# Designing a nanobody against a Nocardiopsaceae immunity protein

The target was immunity protein 8 of a polymorphic toxin system from Nocardiopsaceae, possibly a single domain of it.

Target sequence: MSTFVIEKFTPEIHTLIIAPAGVCPDMRERWSYELFCDDRLIFAGSDLGSPSGVTEDEVAAHALLWLTLQPGDTDEEYFADYTPDQRAWCAENAETLSMCLYDENGSDVMDLSPYRVED

The site spanned a helical surface bearing His62, Leu65 and Trp66, strand residues including Arg28 and Gly49, and acidic loops containing Asp73, Asp75 and Asp108.

Starting nanobody (VHH) sequence: QVQLQESGGGLVQAGGSLRLSCAASGGTFRLYDMAWFRQAPGKAREFAAGIEALFGSTDYEDSVKGRFTISRDNAKNTMYLQMNSLKPEDTAVYYCAARRDPNGIIARRPEDYAYWGKGTQVTVSS

Computed backbone of the complex, before any changes:
Amino acid sequence: MSTFVIEKFTPEIHTLIIAPAGVCPDMRERWSYELFCDDRLIFAGSDLGSPSGVTEDEVAAHALLWLTLQPGDTDEEYFADYTPDQRAWCAENAETLSMCLYDENGSDVMDLSPYRVED
Amino acid sequence: QVQLQESGGGLVQAGGSLRLSCAASGGTFRLYDMAWFRQAPGKAREFAAGIEALFGSTDYEDSVKGRFTISRDNAKNTMYLQMNSLKPEDTAVYYCAARRDPNGIIARRPEDYAYWGKGTQVTVSS
Repeated sequence: MSTFVIEKFTPEIHTLIIAPAGVCPDMRERWSYELFCDDRLIFAGSDLGSPSGVTEDEVAAHALLWLTLQPGDTDEEYFADYTPDQRAWCAENAETLSMCLYDENGSDVMDLSPYRVED
Repeated sequence: QVQLQESGGGLVQAGGSLRLSCAASGGTFRLYDMAWFRQAPGKAREFAAGIEALFGSTDYEDSVKGRFTISRDNAKNTMYLQMNSLKPEDTAVYYCAARRDPNGIIARRPEDYAYWGKGTQVTVSS
């Protein structure tokens, strides 16, 4: 389990928690995730997959990419099951929080290691 | 919502090289697995090369391995196909395609891809 605390970009503090959730039938690794805005849980799931050998820091970046999608980034079907709270969070925070996925040159940041909280 | 535009096709002699480009817009490029398919006259559209979103892992159809190289530049929202040692049997319309893939598997079937470019002609003369 790894915890990522993002204090930049938005007024609120966002916390992302990534943990192993078993192995998929196709031998890929499966992960759970939780995204908090301050103390409020916005998203939770346990069906995020990855190839073998991916670090939790990299899984966190991939999870955040999916969680910060906005209308226009992908099909409307993706958003069909969003609650009103999730839609409001997306409208207020998603674009700004996604800034942690890009460096100053606009290149992809492939892991969230800068935001990982150490034990 | 993703729109794809191929470029770089043309006429080339056998043994020559071409570089195809696929520019993407209307979505978050980093989210998508990308692939090149090709369709020779009278044949079905067939997988040539693919590159997955998560790690950039690549996959190639056997007849192009070692000659074709797929790559992507997420900062430019562009995928490339470098084609070397071209043969007359490489003559086809080349299509770029995109799919969402949270699992990191490169799909080889055309029906698994949701977004397509209009194609670019590659003709290899003997």

Residues are numbered sequentially along each chain, without an antibody numbering scheme. None of these binders was made or assayed, and all structures and binding effects are predictions. Each candidate was built from the running best and compared with it, and every replacement was in the binder.

## 1. p.Arg100Pro

With p.Arg100Pro in CDR3, predicted affinity decreased, and the starting design stayed. Arginine had rested against target Trp66 and Tyr78 and hydrogen-bonded to target Thr74. Proline lacks that reach and donates no hydrogen bond, but the candidate could not be placed reliably, leaving the cause uncertain.

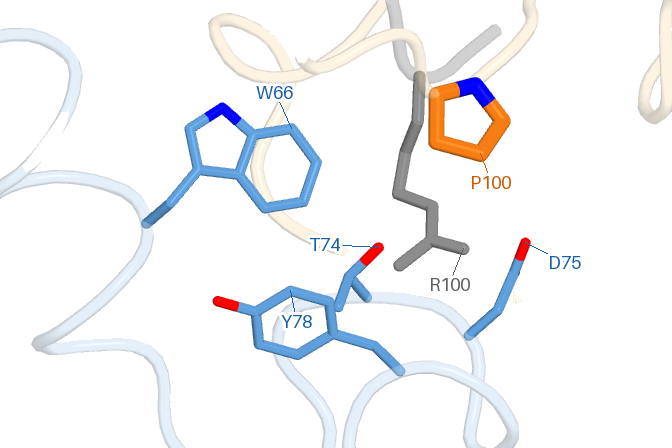
Binder p.Arg100Pro is shown near target Trp66, Thr74, Asp75 and Tyr78, with the old side chain gray, the new one orange and target residues blue. Each close-up shows one of several predicted models, with close polar atoms joined by dashes; only those that persist from model to model count as bonds in the text.

## 2. p.Gly26Asn/Gly27Asn/Arg30Ser/Tyr115Arg

The combination p.Gly26Asn/Gly27Asn/Arg30Ser/Tyr115Arg scored far below the running best and was discarded, with no dependable binding mode. The CDR1 glycines had made little or no contact. Neighboring Arg30, however, had formed a salt bridge with target Asp108 and hydrogen bonds to the backbone of target Leu101 and Val109, while CDR3 Tyr115 had hydrogen-bonded to target Asp75. Losing these polar links plausibly hurt, though no replacement could be singled out.

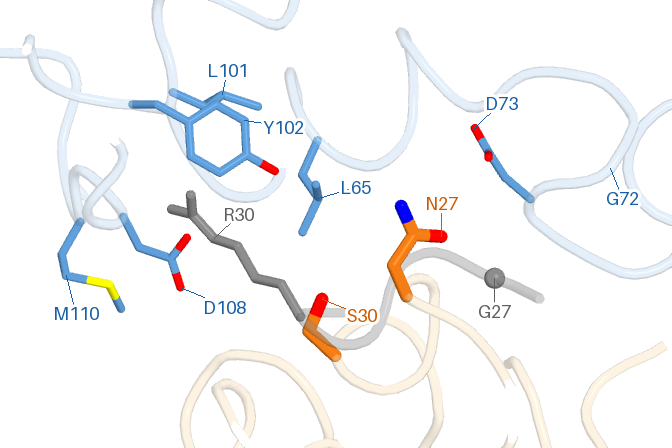
Binder p.Arg30Ser and p.Gly27Asn are shown with target Leu65, Gly72, Asp73 and Asp108.

## 3. p.Leu31Ile

The CDR1 variant p.Leu31Ile was predicted to bind better and became the running best. Leucine had touched target Trp66 and Leu69; isoleucine kept these and added target Leu65. Branching closer to the backbone apparently fitted this hydrophobic patch more snugly.

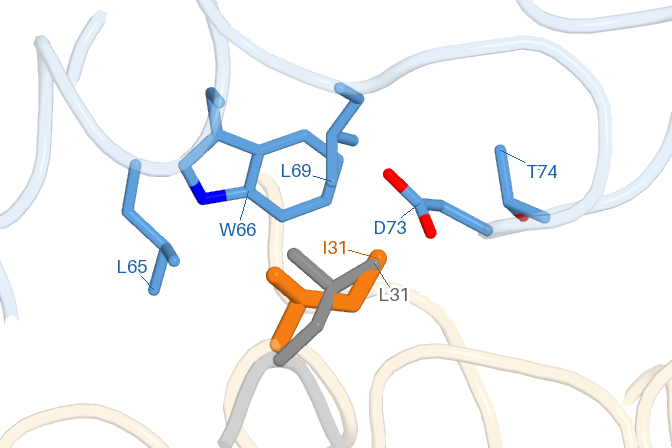
Binder p.Leu31Ile is shown beside target Leu65, Trp66 and Leu69.

## 4. p.Ile31His

At the same position, p.Ile31His greatly underperformed in silico, so isoleucine stayed. No reliable complex emerged. A flat, polar imidazole was probably a poor substitute for an aliphatic group nestled among target Leu65, Trp66 and Leu69.

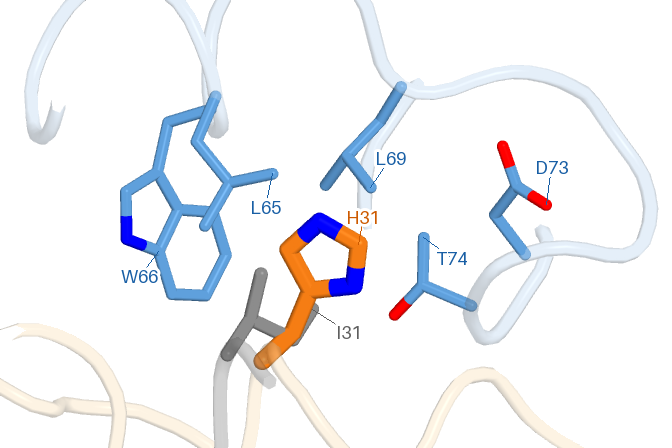
Binder p.Ile31His is shown with target Leu65, Trp66 and Leu69.

## 5. p.Phe55His

In CDR2, p.Phe55His left predicted affinity about unchanged and was not adopted. Phenylalanine had leaned on target Pro51, Val54 and Glu58, whereas histidine retained only the valine. The lost contacts seemed to contribute little, at least when a ring remained.

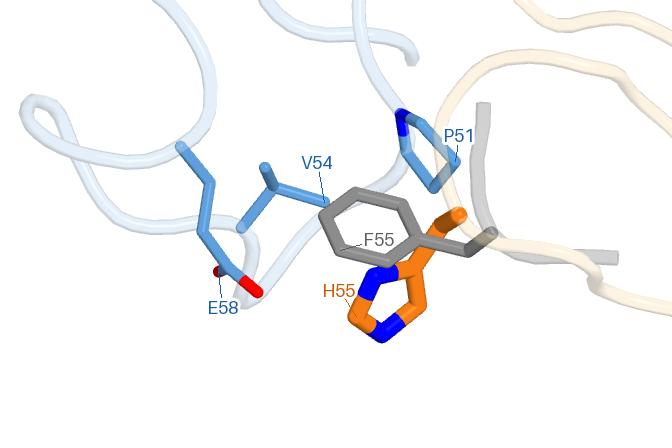
Binder p.Phe55His is shown beside target Pro51, Val54 and Glu58.

## 6. p.Arg30His

Predicted affinity fell sharply with p.Arg30His, which was dropped. The candidate had no trustworthy placement. Histidine is shorter than arginine and mostly neutral, so it probably could not bridge to target Asp108 while also reaching the backbone of target Leu101 and Val109.

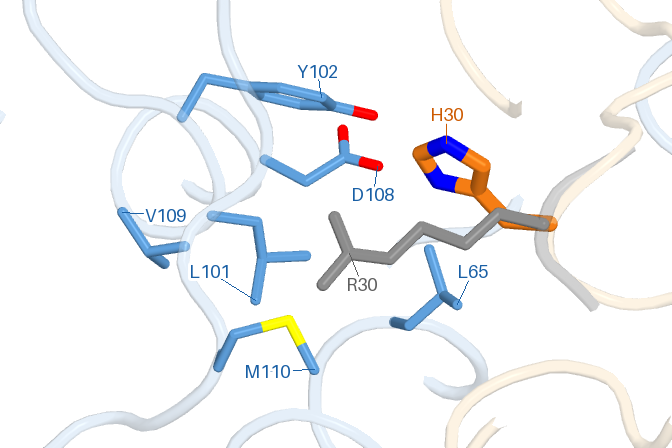
Binder p.Arg30His is shown with target Leu101, Asp108 and Val109.

## 7. p.Leu54Lys

The CDR2 replacement p.Leu54Lys was predicted to bind much worse and was set aside. Leucine had lain against target Ser50 and His62; with lysine, the binding mode became uncertain. Burying a charge there may have been costly, despite the acidic residues elsewhere in the site.

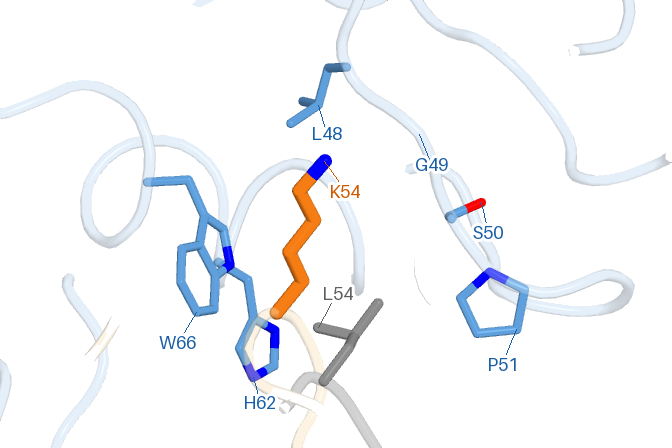
Binder p.Leu54Lys is shown near target Ser50, His62 and Trp66.

## 8. p.Ile31Ser/Glu52Asn/Asn103Ser/Ile105Trp

Together, p.Ile31Ser/Glu52Asn/Asn103Ser/Ile105Trp scored far below the running best, which was retained. CDR2 Glu52 had only grazed target Pro51. In CDR3, Asn103 and Ile105 had both met target Arg28, with Ile105 also touching target Asp26. Removing the hydrophobic bulk of binder Ile31 was a plausible cause, but simultaneous changes and an unreliable complex prevented attribution.

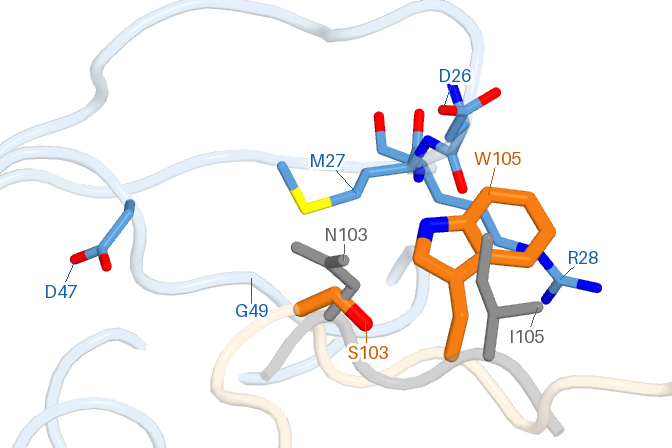
Binder p.Asn103Ser and p.Ile105Trp are shown with target Asp26, Arg28, Asp47 and Gly49.

## 9. p.Thr28Asn

The candidate carrying p.Thr28Asn in CDR1 outperformed the running best in silico and replaced it. Both residues formed a backbone-to-backbone hydrogen bond with target Asp73. Asparagine gave up threonine's additional hydrogen bond and lay against the aspartate instead. That exchange did not readily explain the gain.

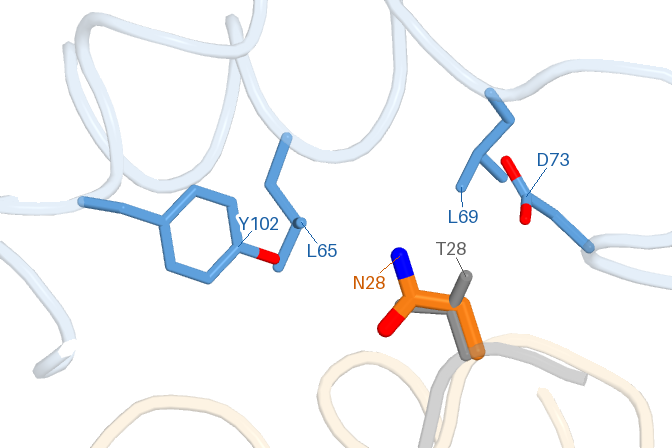
Binder p.Thr28Asn is shown near target Leu69, Asp73 and Tyr102.

## 10. p.Leu54Phe

With p.Leu54Phe, predicted affinity increased greatly, and the replacement was carried forward. In the running best, leucine had contacted only target His62. Phenylalanine also reached target Ala61, Leu65 and Met110. The broad ring probably covered nonpolar surface that leucine left exposed, consistent with lysine's poor showing here.

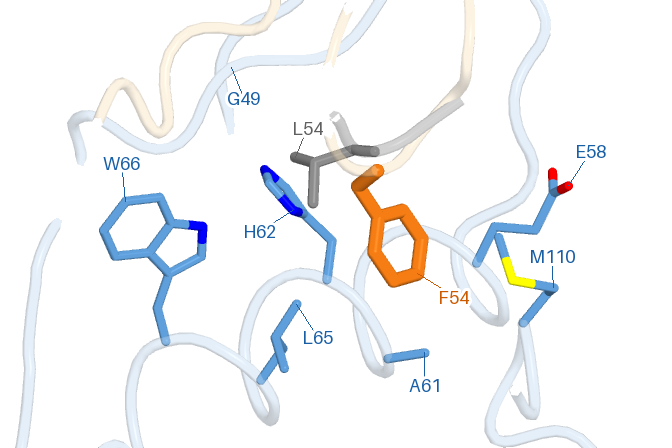
Binder p.Leu54Phe is shown among target Ala61, His62, Leu65 and Met110.

## 11. p.Ile105Phe

In CDR3, p.Ile105Phe scored about level with the running best, so isoleucine remained. Both side chains rested against target Asp26 and Arg28. The larger ring found no new partner, and this charged surface apparently offered little reward for extra hydrophobic area.

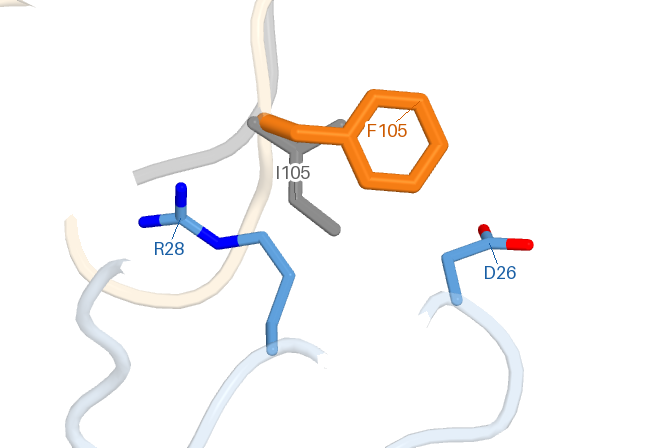
Binder p.Ile105Phe is shown beside target Asp26 and Arg28.

## 12. p.Arg30Phe

The replacement p.Arg30Phe underperformed by a wide margin in silico and was not kept. Phenylalanine still touched target Leu65 and Asp108 and added target Met110, but the salt bridge and the hydrogen bonds to the target backbone disappeared. Nonpolar contact seemingly could not compensate for them.

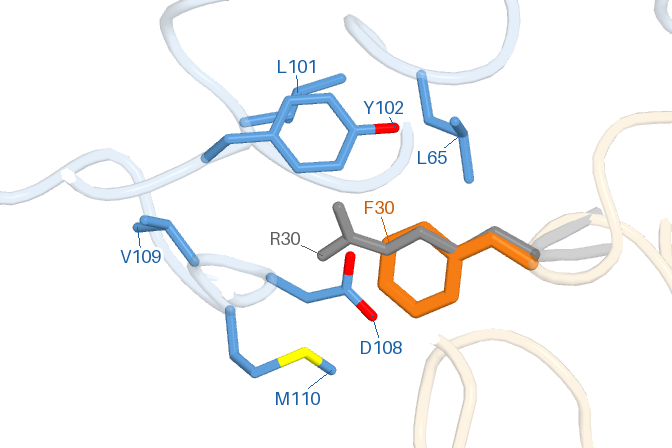
Binder p.Arg30Phe is shown with target Leu65, Asp108 and Met110.

## 13. p.Arg100Pro/Asp101Thr/Asn103Ser/Ala114Glu

The CDR3 combination p.Arg100Pro/Asp101Thr/Asn103Ser/Ala114Glu was predicted to bind better and became the running best. Proline surrendered arginine's close contact with target Trp66 and Tyr78, its hydrogen bond to target Thr74 and a salt bridge with target Asp75. Binder positions 101 and 103 brushed the target only lightly, before and after. Binder Glu114 brought a like charge near target Asp75, where alanine had made no lasting contact.

In CDR1, Gly27 gained a backbone-to-backbone hydrogen bond with target Gly72, while Tyr32 lost a hydrogen bond to target Thr74. These contacts hardly accounted for the improvement, and no single replacement could be credited. Since proline alone had lowered predicted affinity in candidate 1, its effect may have depended on the surrounding sequence.

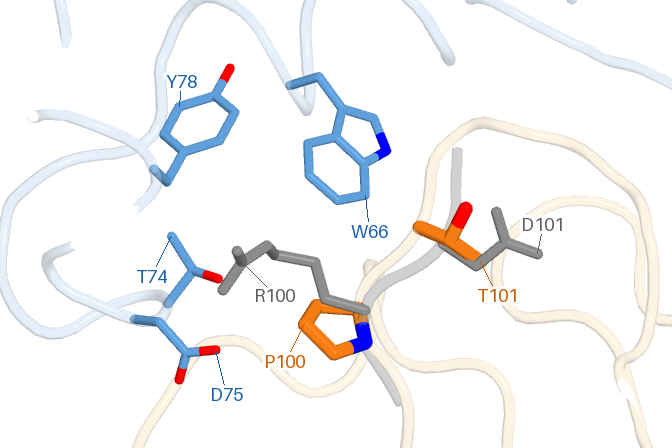
Binder p.Arg100Pro and p.Asp101Thr are shown with target Trp66, Thr74, Asp75 and Tyr78.

## 14. p.Thr101Met

Predicted affinity decreased steeply with p.Thr101Met, and threonine was retained. Threonine had merely skimmed target Trp66, whereas methionine pressed against target His62. Meanwhile, the backbone of binder Pro102 lost its hydrogen bonds to target His62 and the backbone of target Gly49. The longer side chain probably displaced the loop, costing more than its new contact supplied.

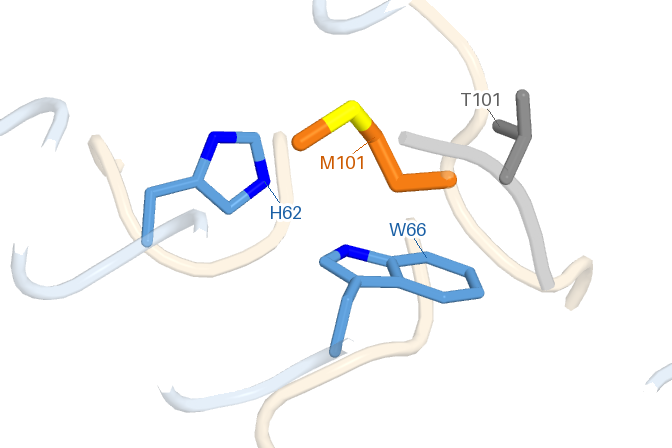
Binder p.Thr101Met is shown beside target His62 and Trp66.

## 15. p.Tyr32Phe

The CDR1 variant p.Tyr32Phe was predicted to bind about as well as the running best, which stayed. Tyrosine had only faint contact with target Asp73, Thr74 and Asp75, and phenylalanine still grazed the first two. The hydroxyl appeared dispensable in this background.

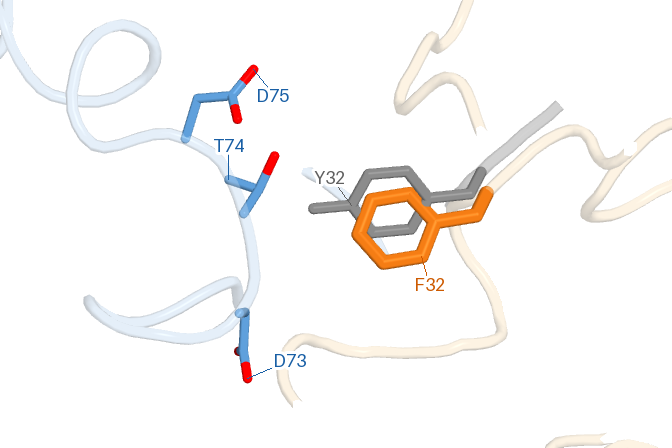
Binder p.Tyr32Phe is shown near target Asp73, Thr74 and Asp75.

## 16. p.Arg30Tyr

With p.Arg30Tyr, the candidate scored below the running best, and arginine stayed. Tyrosine touched target Leu65 and hydrogen-bonded to target Asp108, but lost the salt bridge, the contact with target Tyr102 and the bonds to the backbone of target Leu101 and Val109. Binder Tyr32 gained a hydrogen bond to the backbone of target Asp73, while framework Asn74 and CDR3 Pro102 lost theirs to target Asp108 and His62, respectively. A neutral hydroxyl apparently replaced only part of arginine's network.

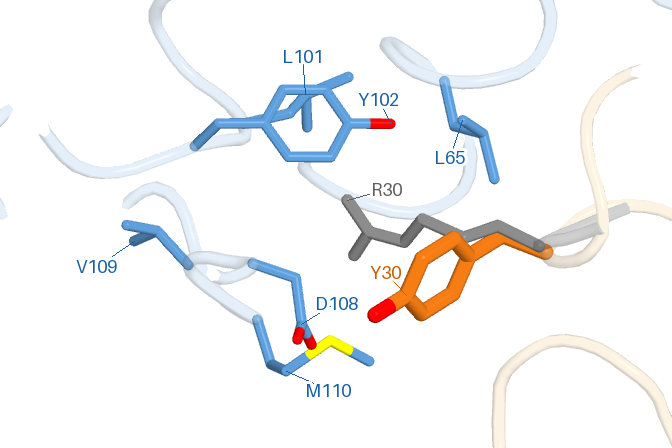
Binder p.Arg30Tyr is shown with target Leu65, Tyr102 and Asp108.

## What the predictions favor

The overall best was candidate 13, carrying p.Thr28Asn/Leu31Ile/Leu54Phe/Arg100Pro/Asp101Thr/Asn103Ser/Ala114Glu. It was predicted to bind far better than the starting design, with a confidently modelled interface.

Final sequence: QVQLQESGGGLVQAGGSLRLSCAASGGNFRIYDMAWFRQAPGKAREFAAGIEAFFGSTDYEDSVKGRFTISRDNAKNTMYLQMNSLKPEDTAVYYCAARPTPSGIIARRPEDYEYWGKGTQVTVSS

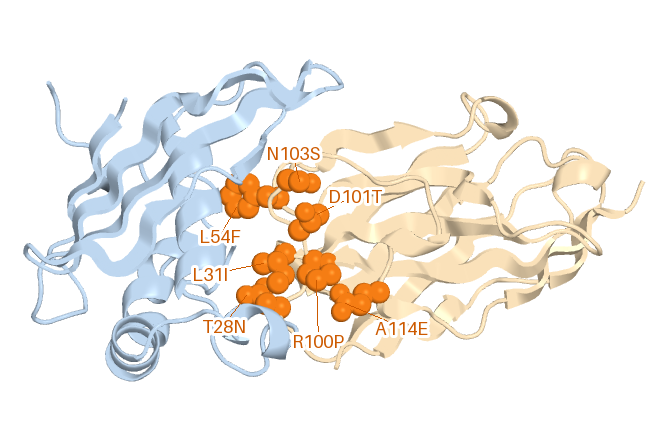
The whole final complex is shown with the target pale blue, the binder pale orange and side chains differing from the start as orange spheres.

The predictions favored hydrophobic side chains on the target's helical face: isoleucine at binder position 31 against target Leu65, Trp66 and Leu69, and phenylalanine at binder position 54 against target Ala61, His62, Leu65 and Met110. Beside these, binder position 30 called for arginine, whose charge and reach joined target Asp108 to the nearby target backbone.

Backbone hydrogen bonds secured the modelled loops, linking binder Gly27 and Asn28 to target Gly72 and Asp73, binder Pro102 to target Gly49 and His62, and binder Gly104 to target Arg28. Asparagine was preferred to threonine at binder position 28. Binder Asn74 and Tyr115 added hydrogen bonds to target Asp108 and Asp75, though neither was varied alone. Binder positions 32, 55 and 105 tolerated the conservative changes tried.

Within the binder, the predictions argued against replacing Arg30, against polar or charged residues at positions 31 and 54, and against a long side chain such as methionine at position 101. Proline at position 100 was favored only as part of the combined CDR3 change.